# Fitting a nanobody to a flavin reductase

The site on this target, a flavin reductase family protein from Aquibium, mixes greasy methionines with charged side chains and exposed backbone. A binder has to cover such a surface while making up for the water it strips from polar groups. The structures and outcomes here are all computed by a model, and none has been verified by measurement.

Target sequence: MDPTRFRQAMRLHAAGVCIVASGSGEERHGMTVSSVTSVSAEPPLVLVCLNRNASCHDPITAAPAFSVNILAAHQTEVAMAFAGATGLSGPRKFEIGRWTQTSAPVLDTALQTLLCEPAGRHDAGTHTILIGRVVEALGSGGDGALVNFDGAMREVAASTRRAA

Starting nanobody: DVQLVESGGGLVQPGGSLRLSCAYSGSVDSIFAMDWYRQAPGKERELVAGIIKNDGSKADSTNYADSVKGRFTISRDSAKNTVYLQMNSLKPEDTAVYYCNAVSLDGLDVPLYWGQGTQVTVSS

Here is the predicted structure of the unmutated complex.
Amino acid sequence: MDPTRFRQAMRLHAAGVCIVASGSGEERHGMTVSSVTSVSAEPPLVLVCLNRNASCHDPITAAPAFSVNILAAHQTEVAMAFAGATGLSGPRKFEIGRWTQTSAPVLDTALQTLLCEPAGRHDAGTHTILIGRVVEALGSGGDGALVNFDGAMREVAASTRRAA
Amino acid sequence: DVQLVESGGGLVQPGGSLRLSCAYSGSVDSIFAMDWYRQAPGKERELVAGIIKNDGSKADSTNYADSVKGRFTISRDSAKNTVYLQMNSLKPEDTAVYYCNAVSLDGLDVPLYWGQGTQVTVSS
Repeated sequence: MDPTRFRQAMRLHAAGVCIVASGSGEERHGMTVSSVTSVSAEPPLVLVCLNRNASCHDPITAAPAFSVNILAAHQTEVAMAFAGATGLSGPRKFEIGRWTQTSAPVLDTALQTLLCEPAGRHDAGTHTILIGRVVEALGSGGDGALVNFDGAMREVAASTRRAA
Repeated sequence: DVQLVESGGGLVQPGGSLRLSCAYSGSVDSIFAMDWYRQAPGKERELVAGIIKNDGSKADSTNYADSVKGRFTISRDSAKNTVYLQMNSLKPEDTAVYYCNAVSLDGLDVPLYWGQGTQVTVSS
């Protein structure tokens, strides 16, 4: 199948926008993804697909911990920064948004941050499937979600009922 | 893939105006956002203005660096596949190479593309 036609099809798969981050201080790394999937409840596992050509691929896949920051509808600016759009690189990307250091950087005001320990990886073509065991979930929710759909970041409104 | 070509730079006196163009081609429907950056000699590249594609029911969202608010305007002409930067009331401090970039959404990745840059010189 032609890769261009494959990408065209995948743009119609609506997916939440997330930032995966690892490290501390001047060794912080992070990248915007829309490839996060829940894998298991017992044990609690997620996966993310990381492009092997991304500069953050090696440090994130090698780190002893990483975070998955699920973005709120209003967080397009930080999503763009971690996609590389601001011209900032390396740890300077973390000047955009507010970040609290734990075992991995945590984005303040994300809908949720999942703190993960590596639980396996599998190289698959252009990407690495990185599996994480979720050790903690942080965040208050309350805003809508930021969604990658059909060539745009879309805002999905918050429910009128509060998330627990 | 997306290709970007800037044009419209040049030499202008302080107080003058220029309009920069960024023509884009290729997978244009995947473009989520386009920005103008500038880099003065010996300085880091900085964001000047950005435009984010909203869905068809809303106008595009724009943002500006504080140093250019009220003087520069970013706009998009979808029929011409072009983003513009109208620069008014130019100052010597605006002298830089100006770069266009584009953020695309392609399902798994959020790739970034850059243009080659165009020189703007504001000198008396």

Numbering runs sequentially along each chain, without an antibody scheme. Every substitution is in the binder, and each mutant is made from, and compared with, the best design so far, called the baseline.

## CDR3, CDR1 and the target's helices

Binder L105 and G107 lie in CDR3 and have no assignable contacts, since the starting design cannot be placed reliably on the target. Does L105H+G107P reduce predicted binding?

Result: Yes, it reduces it. The placement is still uncertain, so contacts cannot explain the drop.

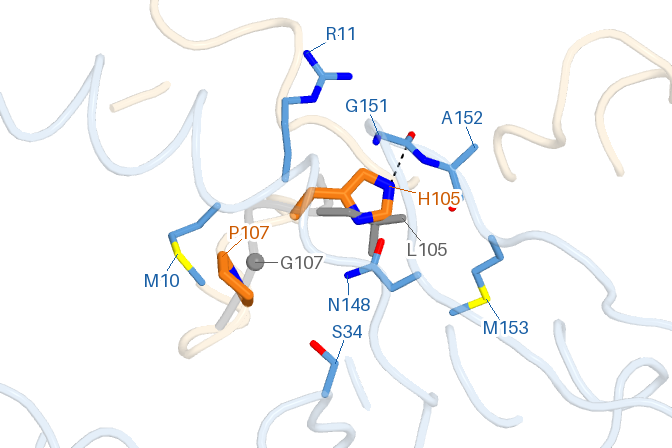
L105H+G107P near target M10, N148 and M153, with old side chains gray, new ones orange and target residues blue. Here and below, any dashes link polar atoms that lie close in one sampled model; some don't hold up in repeat predictions, and the text doesn't count them.

Neighboring L108 in the binder likewise has no known partner. Does G107P+L108F leave modelled binding unchanged?

Result: Yes, about unchanged, and the starting design remains the baseline. The mutant does, however, settle into a definite position. P107 rests against target M10, while F108 lies against target F6, R7 and M10 and hydrogen bonds through its backbone to target H127.

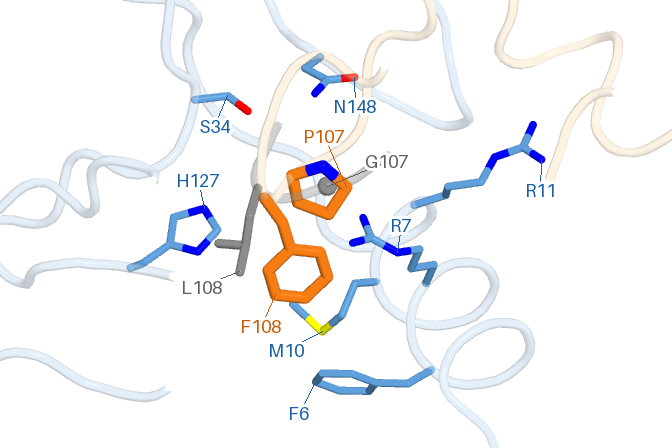
G107P+L108F with target F6, R7, M10 and H127.

Binder F32, in CDR1, also lacks defined contacts in the baseline. Is any binding penalty predicted from F32N+G107P+L108F?

Result: None; the prediction is a bonus, and this mutant becomes the baseline. N32 meets target M80, P107 touches target M10 and R11, and F108 sits as in the previous mutant. Only F32N separates the two, so it earns the credit in this setting. Perhaps a small amide fits beside M80 where a bulky ring does not.

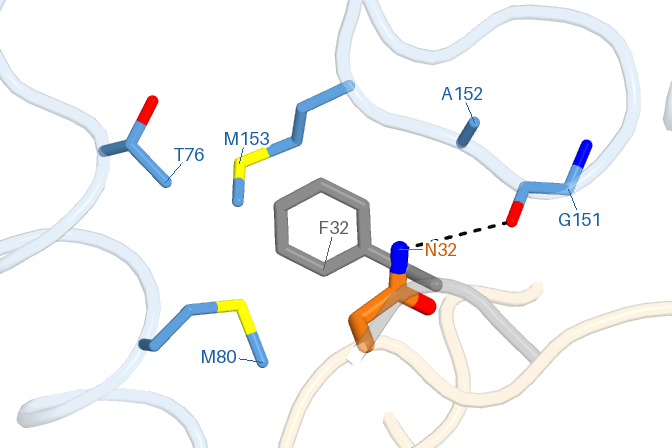
F32N with target T76, M80 and M153.

Binder P111, in CDR3, makes no lasting contact with the target. It is a basic question, but what does P111Y do to predicted affinity?

Result: It raises it, and Y111 is carried forward. The tyrosine lies against target R7 and hydrogen bonds to it, a pairing that suits arginine's flat, polar tip and probably explains the gain. Elsewhere, binder D29 no longer sits close to the like-charged target D150, and P107 loses touch with target R11.

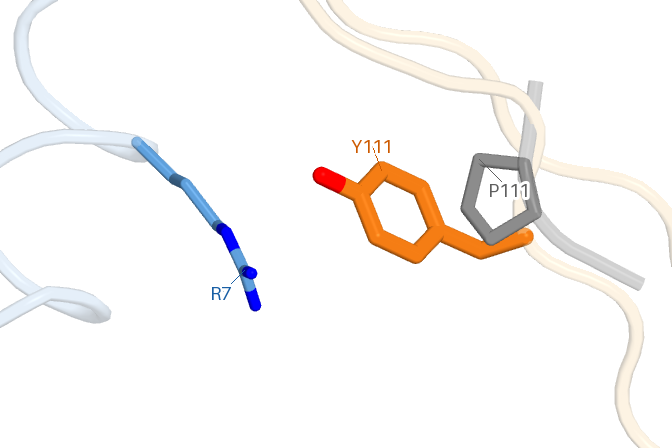
P111Y beside target R7.

In CDR3, V103 touches target M80, A83 and A85, and P107 touches target M10. What is the predicted binding consequence of V103I+P107Q?

Result: Improvement, and a large one. Both substitutions join the baseline. I103 keeps the valine's partners, while Q107 lies along target M10 and R11 and hydrogen bonds to the backbone of target H13 and N148. Binder K58 also comes against target E155. Glutamine can satisfy backbone groups that proline's ring cannot, which is the likeliest reason, though neither substitution is tested alone.

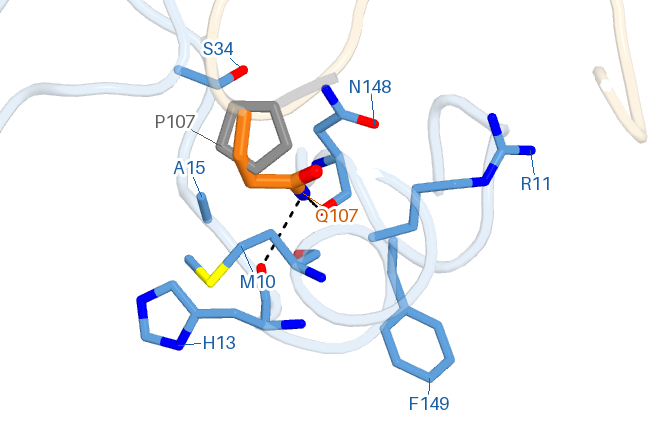
P107Q with target M10, R11, H13 and N148.

## Polar contacts of CDR2 and CDR3

K53 in CDR2 grazes target T76. In CDR3, D109 hydrogen bonds to target N51 and H127, and L112 just reaches target A83. If K53R+D109V+L112Y were built, would it be expected to beat the baseline at binding?

Result: Probably not; it would fall short, so the baseline stands. R53 and Y112 bond to the backbone of target G151 and A83, respectively, but V109 only brushes target N51. Binder Q107 trades its bond to target N148 for one to the M10 backbone and loses its packing. The lost aspartate bonds and the disturbed glutamine may outweigh the additions.

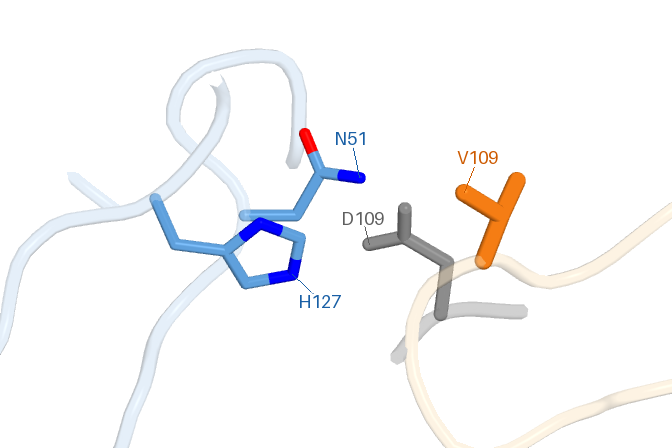
D109V with target N51 and H127.

K58 in CDR2 forms a salt bridge with target E155, and Q107 holds the backbone of target H13 and N148. Does K58N+Q107Y reduce computed binding?

Result: Yes, it reduces it, and neither substitution is kept. N58 offers target E155 a hydrogen bond in place of the charge pair. Y107 touches target M10, H13, A15 and S35 but makes none of the glutamine's hydrogen bonds. Broader packing seems a poor exchange for these polar interactions, although either substitution could be responsible.

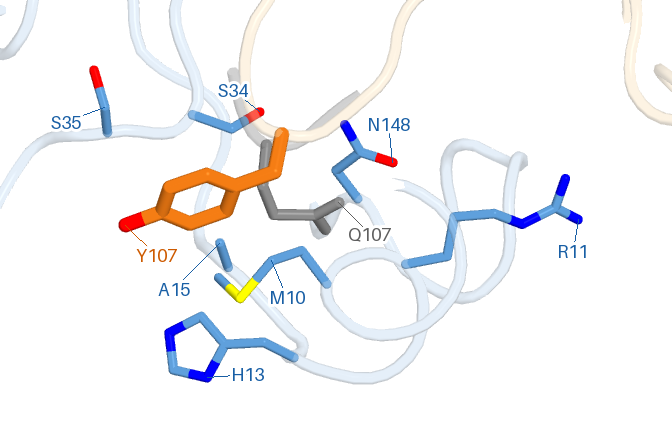
Q107Y with target M10, H13, A15 and S35.

Binder F108 nestles against target F6, R7 and M10, while D109 bonds to target N51 and H127. Does F108Y+D109L leave predicted binding unchanged?

Result: No, it goes down sharply, and the mutant is set aside. Y108 loses target R7 and the backbone bond to H127, and L109 scarcely reaches target N51. The salt bridge from binder D106 to target R7 also disappears. Leucine's side chain cannot hydrogen bond, and together the substitutions appear to loosen this stretch of CDR3.

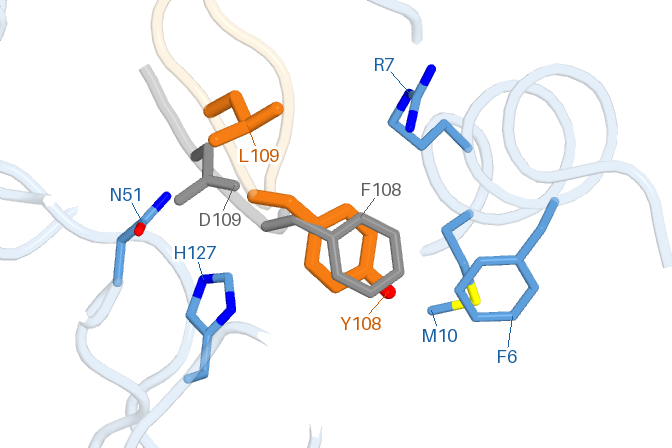
F108Y+D109L with target F6, R7, M10, N51 and H127.

## Around target M80 and M153

Binder N32 touches target M80. L105 rests on target T32 and M153, with its backbone bonded to target N148. Is there any modelled binding penalty from N32Y+L105A?

Result: Yes, a heavy one, and the baseline stays. The binder can no longer be placed with confidence, so no contacts explain the loss. Plausibly a ring at position 32 crowds the interface, as the original phenylalanine may have, while alanine leaves a nonpolar patch uncovered.

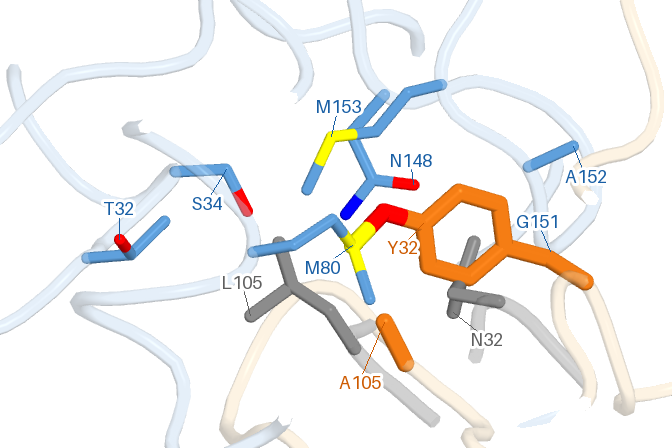
N32Y+L105A with target T32, M80, N148 and M153.

N54 in CDR2 only skims target T76, and L105 still lies on target T32 and M153. Put simply, what does N54H+L105I do to predicted affinity?

Result: It raises it, and both substitutions are carried forward. H54 now sits against target T76. I105 gives up target T32 for M80 and A83, keeping M153 and the backbone bond to N148. Isoleucine branches closer to the backbone than leucine and may fit this greasy patch better, but the histidine could contribute too.

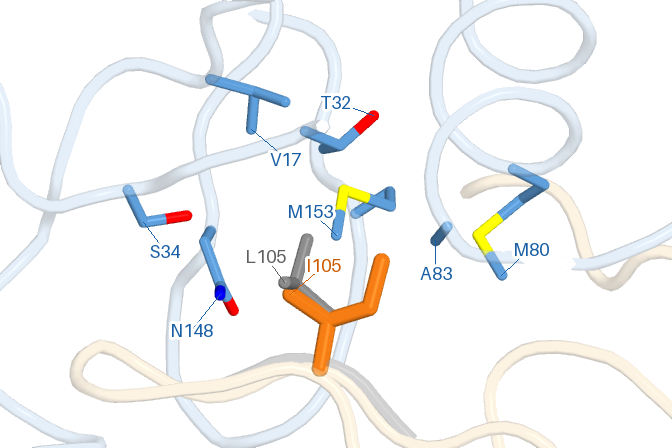
L105I with target T32, M80, A83 and M153.

## The CDR2 edge and the CDR3 tip

D55 in CDR2 forms a salt bridge with target R154 and bonds to the backbone of target E155. F108 contacts target F6, R7 and M10. What verdict describes the computed effect of D55E+F108Y on binding?

Result: Decline, so the baseline is retained. E55 keeps the salt bridge but loses the packing and backbone bond. Y108 again loses target R7, and binder Q107 slips off target M10. The longer acid may overreach, and the added hydroxyl may be hard to accommodate.

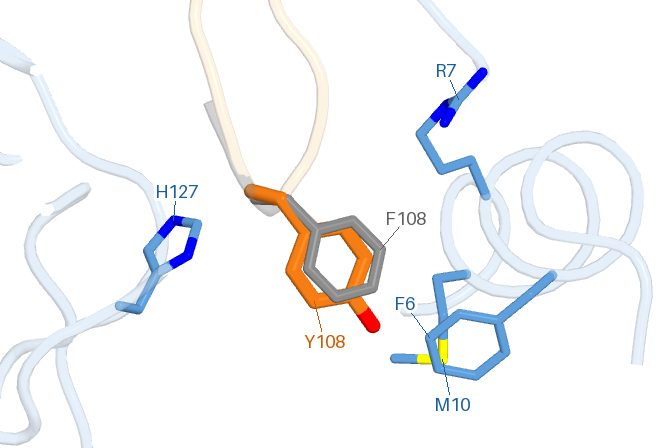
F108Y with target F6, R7, M10 and H127.

Binder D55 pairs with target R154, Q107 bonds to target H13 and N148, and D109 bonds to target N51 and H127. Assuming D55Y+Q107P+D109G were built, would it be expected to bind better than the baseline?

Result: Probably not; it would fall far short, and it is not kept. Y55 merely leans on target R154, P107 touches only target M10, and G109 has no stable partner. Binder D106 also loses its backbone bond to target N148. Removing polar anchors from both loops at once probably accounts for the size of the drop.

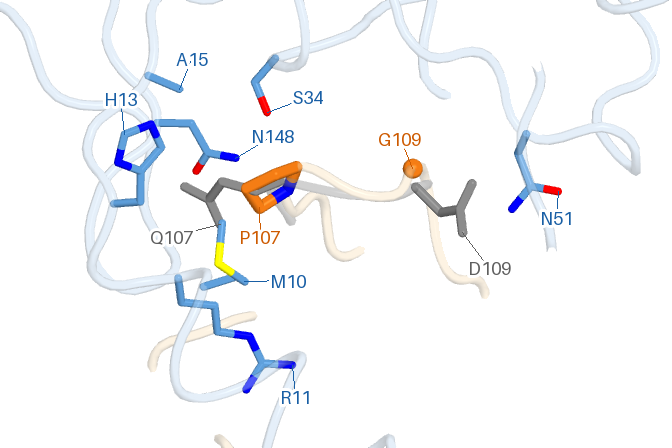
Q107P+D109G with target M10, H13, N51 and N148.

Binder H54 rests on target T76, D55 engages target R154 and E155, and Q107 grips the target backbone. Does H54R+D55Y+Q107P reduce predicted binding?

Result: Yes, greatly, and the baseline is unchanged. R54 keeps target T76 and gains a salt bridge to E155, but Y55 touches only target A152 and P107 only target M10. The bonds from binder D106 to target N148 and from binder D109 to target H127 are also lost. The new charge pair apparently cannot replace that network.

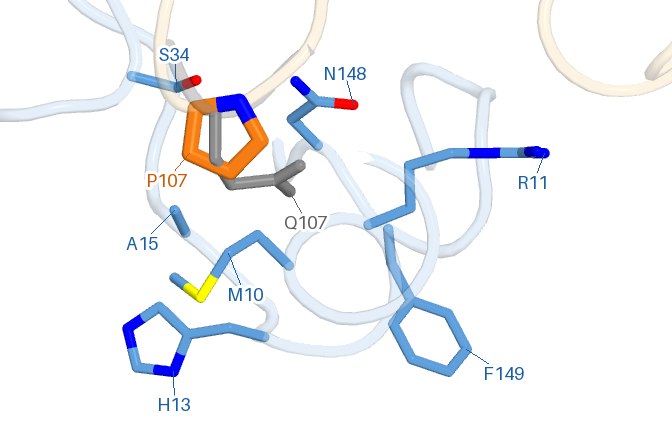
Q107P with target M10, R11, H13 and N148.

Target T76 is the only partner of binder H54. Does H54I leave modelled binding unchanged?

Result: Yes, essentially unchanged, so H54 stays. I54 also lies against T76, while binder K58 stops packing against target E155. The T76 contact seems not to need histidine's particular chemistry.

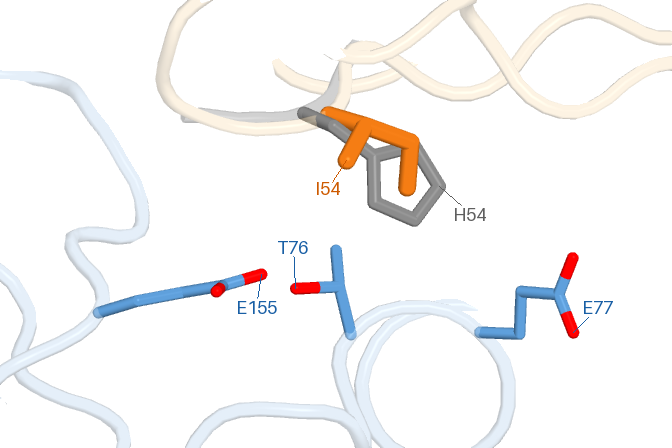
H54I with target T76, E77 and E155.

A33 in CDR1 lightly touches target M80 and A85. D106 in CDR3 has a salt bridge to target R7 and a backbone bond to target N148. Is any binding penalty expected from A33S+D106N?

Result: Yes, a penalty, and the mutant is dropped. S33 sits much as the alanine does, but N106 only grazes target R7, S34 and N148, and binder Y111 loses its hold on R7. Removing the charge may free the arginine from a position that also serves the tyrosine, though D106N is not tested alone.

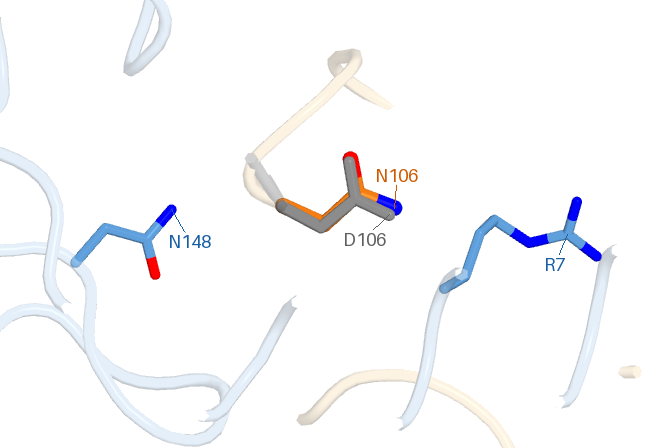
D106N with target R7 and N148.

## The whole interface

The best design overall carries F32N+N54H+V103I+L105I+G107Q+L108F+P111Y and is predicted to bind far better than the start.

Final sequence: DVQLVESGGGLVQPGGSLRLSCAYSGSVDSINAMDWYRQAPGKERELVAGIIKHDGSKADSTNYADSVKGRFTISRDSAKNTVYLQMNSLKPEDTAVYYCNAISIDQFDVYLYWGQGTQVTVSS

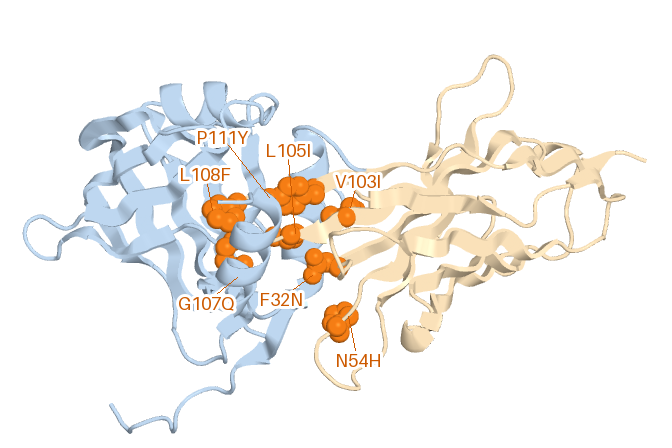
The final complex, with the target pale blue, the binder pale orange and side chains that differ from the start as orange spheres.

The predictions favor an interface carried mainly by CDR3. Isoleucines at binder positions 103 and 105 cover the patch around target M80, and phenylalanine at 108 lies against target F6, R7 and M10. Around them, the favored residues are polar: glutamine at 107 for the target backbone, aspartate at 109 for target N51 and H127, and aspartate at 106 with tyrosine at 111 for target R7.

Outside CDR3, the predictions favor a small polar residue at binder position 32, aspartate at 55 facing target R154, and lysine at 58 facing target E155. Position 54 accepts histidine or isoleucine. They disfavor rings at 32 and 55, alanine at 105, a neutral residue at 106, proline or tyrosine in place of Q107, tyrosine at 108 and nonpolar replacements for D109, though most of these warnings come from mutants with several substitutions.